User: The target is a DSBA-like thioredoxin domain-containing protein from Pontibacter.

Target sequence: MENKKHDLLDVIHLIYVMDPMCSWCYGFAPVIKQLVAENEDKMQFKLVMGGLRPGTENPLEEQMKEGIKQHWQDVEKITEQPFDYDFFDRDDFVYDTEPACRAVVTVRYLKPEQELKMAEAVQSAFYAKNNDVTRPEVLASIATSLGLEEEEFLEKFNSEEMQEKTKQDFTIARHLQATAFPSLYLLNGTSIHLINRGYRPYDGMKAHLERVLRELAPDQNPLGD

Starting nanobody, numbered sequentially along the chain: QLQLVESGGGLVQPGGSLRLSCEASGFTVSTASNGWYRQAPGKQRELVAFIYRSGSTEYADSVKGRFTISRDNAKNTVYLQMNSLRPEDTAIYYCAAVEISPRDFGVYWGKGTPVTVSS

A model of the two together, with the target as the first chain:
């Protein structure tokens, strides 16, 4: 048997730190989808919930809405992602990002092959369709569209275990020093390499990823095995 | 198995000091990031102090200047020196370790050590 233990120590991981309710992460969704698809035979992919505003209790104030609206407009201009601006007509919206993060973590636990699709579906529901993704019933509806059972999803989603697993993601993001979202890292063995903090269009992000991969020595390049 | 065992908690008067210890087994503290968190009754667990793999540190605003996190790699132990203790520092203190590698991608918690600051 070829020694899989040594191969595992050399396996490259692409680590994506994001929050489904972060507008630049929504703008980045097509970019990361393409990068993951193009590299699935070369590296493992790891999604980490960053927690933009976990546990916020106060409704958005009008001044904050204006700032958020400007961010949505900037994202739309650069990325052409669709936005439903009727969101800003909501009164007393509490912009708590923990439930959407926990929904993605719950799908990781129940049906891991759908984890990234869950994050994408939550983003689309929130930004493009003005659905309130802070609500468990909205999140459960999204999960069932991806083939999860509604009762099983809600049971896990509401569990203390999933709350703790979600906090663990936030702790990992802190460890990575992910101070902005989206953030992308390359893990090679125990070495963590920043690819980029923040939004970058596909061509730029691909170039950064390729630069980091080239900086690995040929004898230390696990993708060349 | 990865384990974290906290010690050094207890009852102390306001203005006093305690030194918490967190001994790790099953991994090396120098290759991880480590944190101290606390949970007071009826409240959410909150970060107190964090030491990154690089050795850089971060503190909650409520403890800056009073608490110091450190690592002793030879003893595989993380410390929290708590000075000028206040009644609001009363909580169960938890040690955490973040291990990121191809084999270990997770957060590990100790069982906690209680600290009571009271006259």

All structures and binding outcomes here are computed predictions rather than measurements.

What does the swap E58D in the binder's CDR2 do?

Model: E58D leaves predicted affinity about the same, so the starting design remains the incumbent. Aspartate keeps the negative charge on a shorter side chain. Neither version is placed reliably on the target, so there are no contacts to compare.

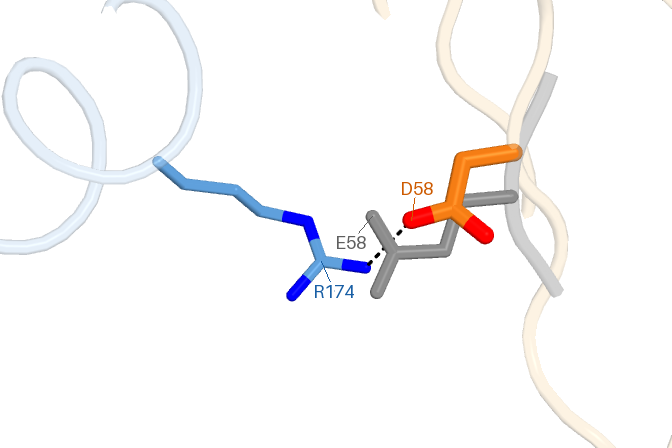
E58D is shown with target Arg174, with the old side chain in gray, the new one in orange and the target in blue. Here and below, any dashes link polar atoms that lie close in one sampled model; the description keeps to bonds found in a majority of the models.

User: What about V98Y, in CDR3?

Model: V98Y is predicted to impair binding, and Val98 stays. A small branched side chain becomes a large aromatic one, but the binding geometry is too uncertain to show why that matters.

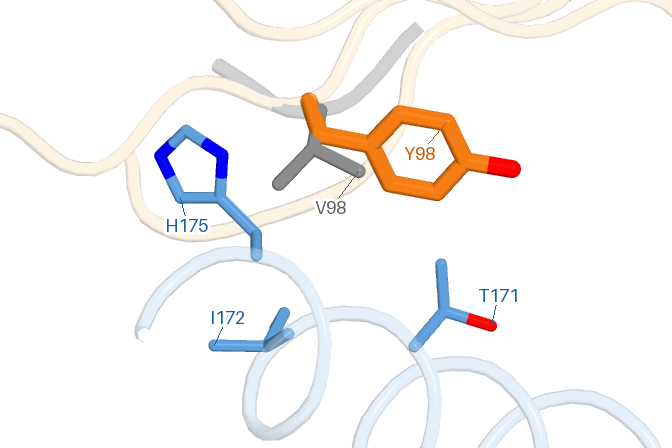
V98Y is shown with target Thr171, Ile172 and His175.

User: And V107K, further along that loop?

Model: V107K is expected to hurt and is dropped. It replaces a compact hydrophobic group with a long, positively charged one. No dependable contacts are available to explain the loss.

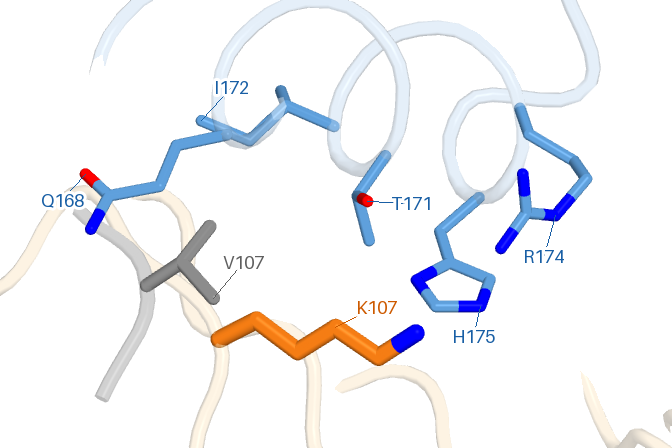
V107K appears with target Gln168, Thr171, Ile172, Arg174 and His175.

User: How does V98N fare?

Model: Predicted affinity decreases with V98N. Asparagine is close to valine in size but polar. Since tyrosine also loses, this position may prefer a small hydrophobic residue, though the docking is too unsettled to confirm that.

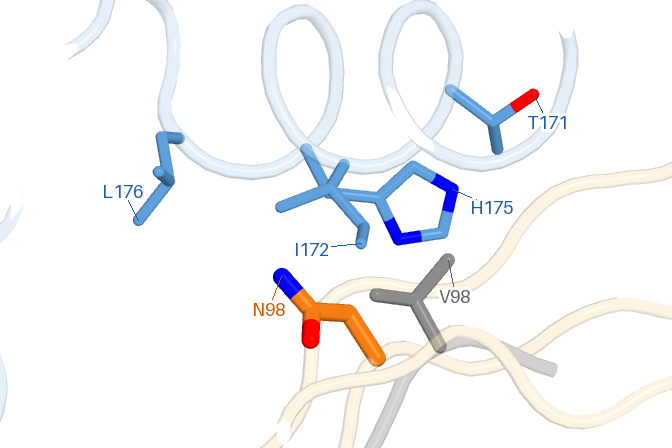
V98N is drawn with target Thr171, Ile172, His175 and Leu176.

User: What happens with F105L in CDR3?

Model: F105L is expected to reduce affinity, so the starting design still stands. Leucine remains hydrophobic but gives up the aromatic ring. With the nanobody's placement unresolved, no particular contact can be blamed.

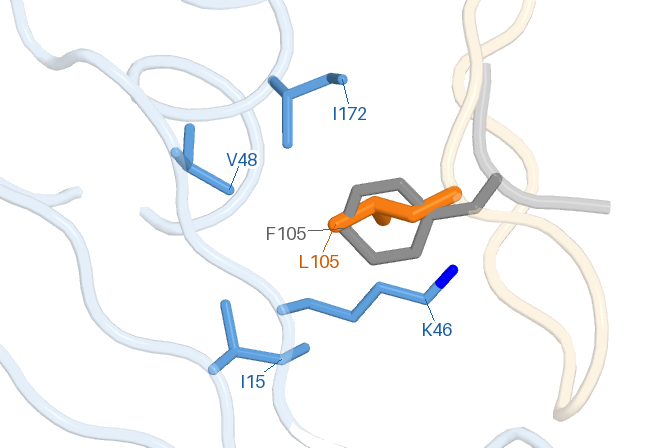
F105L is shown with target Ile15, Lys46, Val48 and Ile172.

User: And I100W, in the same loop?

Model: I100W is predicted to impair binding and is set aside. Tryptophan may be too bulky here, but that is an inference from size alone, as this candidate also lacks a trustworthy pose.

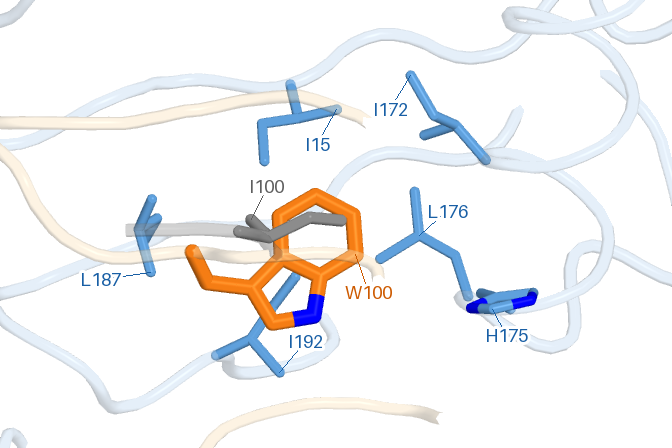
I100W appears with target Ile15, Ile172, His175, Leu176, Leu187 and Ile192.

User: What does F105W do?

Model: The modelled interface improves with F105W, and this candidate becomes the incumbent. The Phe105 design has no reliable placement, whereas Trp105 settles against target Ile15, Lys46, Val48 and Ile172. That patch is largely hydrophobic, counting the lysine's carbon chain. Leucine does worse than phenylalanine and tryptophan does better, which suggests that a broad aromatic surface covers it best.

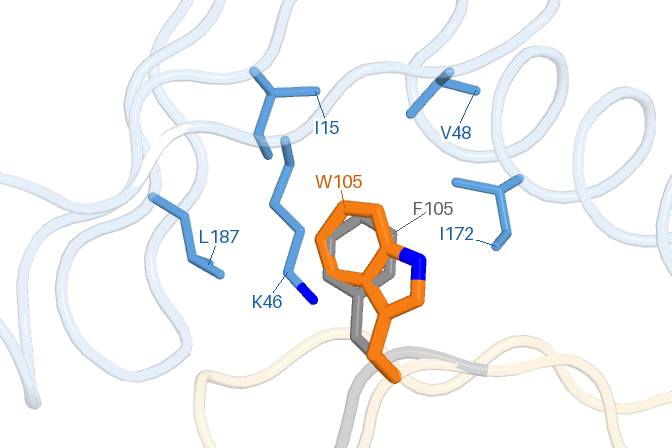
F105W is drawn with target Ile15, Lys46, Val48, Ile172 and Leu187.

User: With Trp105 in place, what about E58Q in CDR2?

Model: Predicted affinity decreases sharply with E58Q, so Glu58 stays. In the incumbent, it forms a salt bridge with target Arg174. Glutamine has nearly the same shape but no charge, and this candidate no longer docks convincingly. The charge pairing probably helps anchor the nanobody.

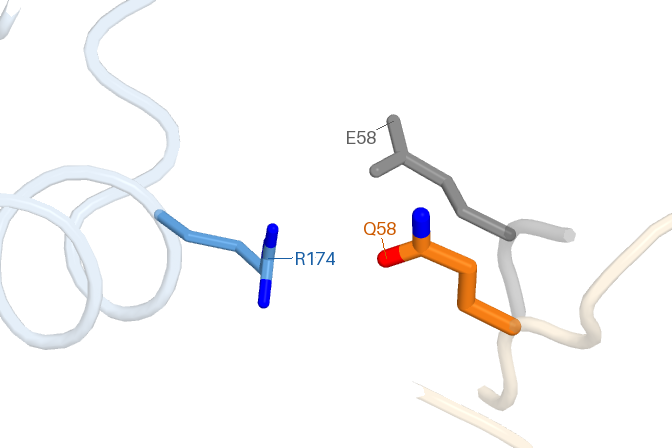
E58Q is shown with target Arg174.

User: How does I100V in CDR3 compare with the incumbent?

Model: I100V is expected to enhance affinity and is carried forward alongside F105W. Ile100 rests against target His175, Leu187 and Ile192. Valine, one carbon smaller, keeps His175 and Ile192 but loses Leu187 in this candidate. The contacts alone do not explain the gain, although the earlier result with tryptophan also fits a site that favors a compact side chain.

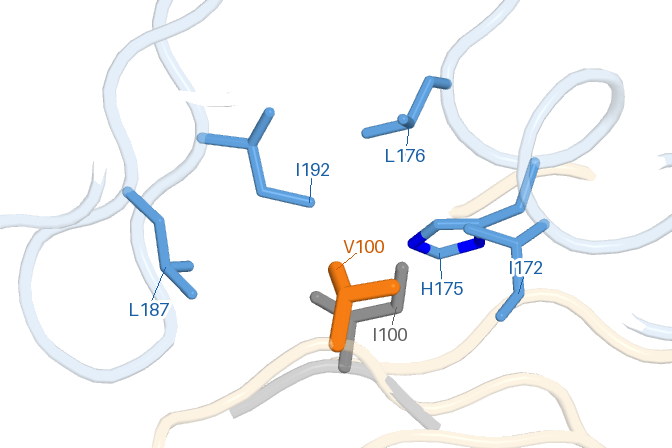
I100V appears with target Ile172, His175, Leu176, Leu187 and Ile192.

User: What about F50Q in CDR2?

Model: The modelled interface deteriorates with F50Q, and Phe50 is retained. Its ring lies against target Arg174 and His175. Glutamine touches both and adds a hydrogen bond to His175, but other contacts shift. Binder Tyr52 trades target Arg174 for His175, while binder Arg53 and Val100 lose their packing against that histidine. The new bond apparently cannot make up for the missing ring and the disturbed packing.

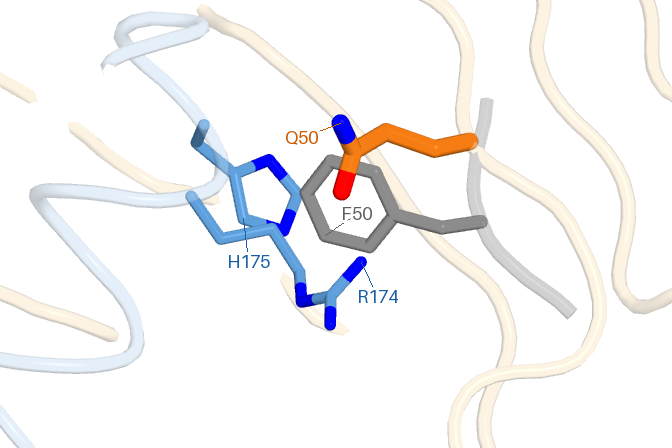
F50Q is drawn with target Arg174 and His175.

User: What does E58D do when it is made in the present incumbent?

Model: E58D makes no appreciable difference to predicted binding and is not adopted. Aspartate preserves glutamate's salt bridge to target Arg174. Binder Tyr52 gains a hydrogen bond to that arginine, and binder Pro102 meets target Val11, without a net benefit. Taken with E58Q, this suggests that charge matters more than length at position 58.

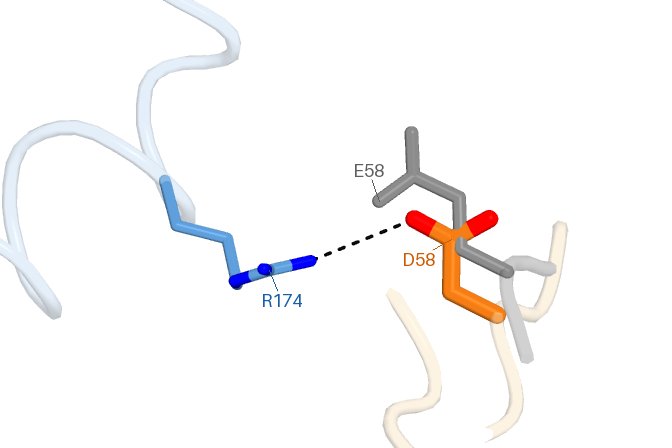
E58D appears with target Arg174.

User: And S33Y, in CDR1?

Model: S33Y is expected to hurt badly, so the incumbent is unchanged. Ser33 both hydrogen-bonds to target His175 and nestles against it. With tyrosine, the nanobody loses its well-defined placement. Tyrosine also has a hydroxyl, but carries it on a large ring that probably cannot fit where serine does.

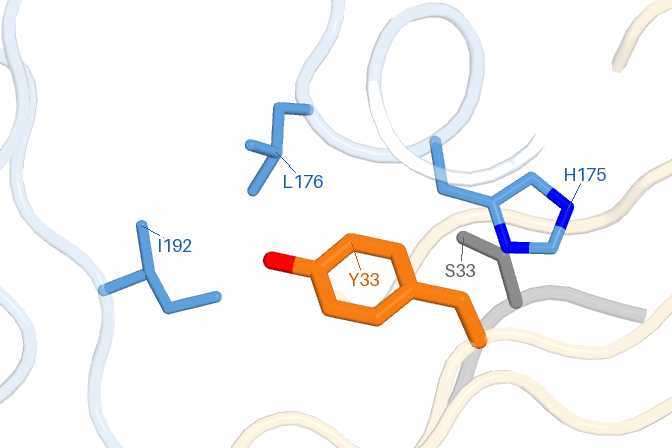
S33Y is shown with target His175, Leu176 and Ile192.

User: How does Y52W in CDR2 fare?

Model: Predicted affinity holds roughly steady with Y52W, and Tyr52 stays. Tyrosine lies against target Arg174 and Gln177. Tryptophan keeps Gln177, contacts His175 and hydrogen-bonds to the backbone of Arg174, while binder Trp105 picks up target Leu187. Either aromatic residue seems to serve here, despite the different contacts.

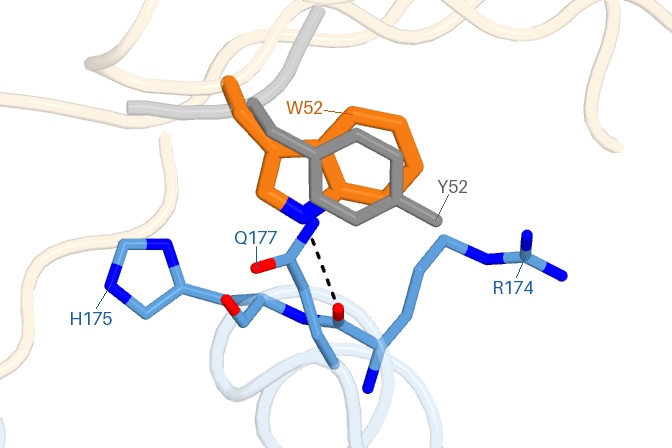
Y52W is drawn with target Arg174, His175 and Gln177.

User: What about E99I in CDR3?

Model: E99I is predicted to improve binding greatly, making this candidate the incumbent. Neither Glu99 nor Ile99 touches the target consistently, so direct contacts do not explain the gain. Removing a negative charge or adding a branched hydrophobic residue might favor a useful loop shape, but that is conjecture.

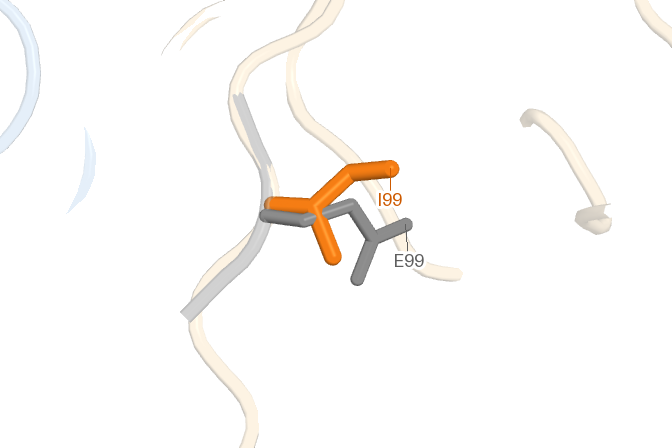
E99I is shown in close-up, with no target residue near enough to be drawn.

User: Which design is best overall?

Model: The best carries E99I, I100V and F105W. Its predicted binding is far better than the starting design's, and its interface is modelled with confidence.

Its sequence is: QLQLVESGGGLVQPGGSLRLSCEASGFTVSTASNGWYRQAPGKQRELVAFIYRSGSTEYADSVKGRFTISRDNAKNTVYLQMNSLRPEDTAIYYCAAVIVSPRDWGVYWGKGTPVTVSS

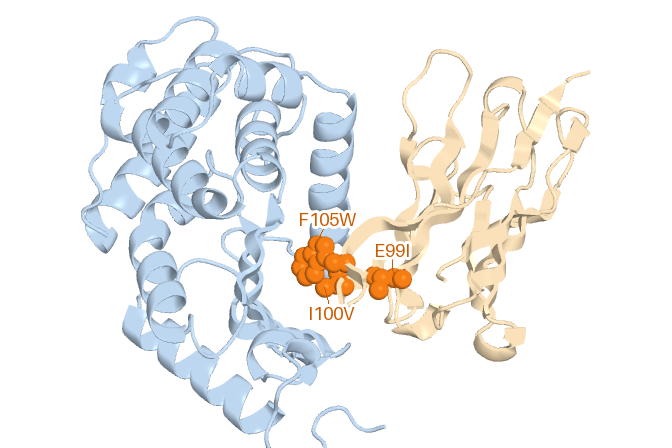
The whole complex is shown with the target in pale blue, the binder in pale orange and the side chains changed by E99I, I100V and F105W as orange spheres.

User: What does this target want from a binder?

Model: The predictions favor a hydrophobic CDR3 with side chains of particular sizes. Position 105 suits a large aromatic residue covering target Ile15, Lys46, Val48 and Ile172. Positions 98 and 100 suit compact ones: in the best design, Val98 meets target Ile172 and His175, and Val100 meets target His175, Ile192 and, once again, Leu187. Val107 lies against target Gln168 and Thr171. Isoleucine is favored over glutamate at 99, apparently for indirect reasons.

Around target Arg174 and His175, the predictions favor a negative charge at binder position 58, a small hydrogen-bonding serine at 33, and aromatic residues at 50 and 52. Binder Gln44, Arg53 and Pro102 also contact the target, but their preferences are untested.

The swaps expected to cost the most are neutralizing position 58 and putting a bulky ring at 33. The predictions also argue against glutamine at 50 and, in the less certain setting of the starting design, tyrosine or asparagine at 98, tryptophan at 100, leucine at 105 and lysine at 107.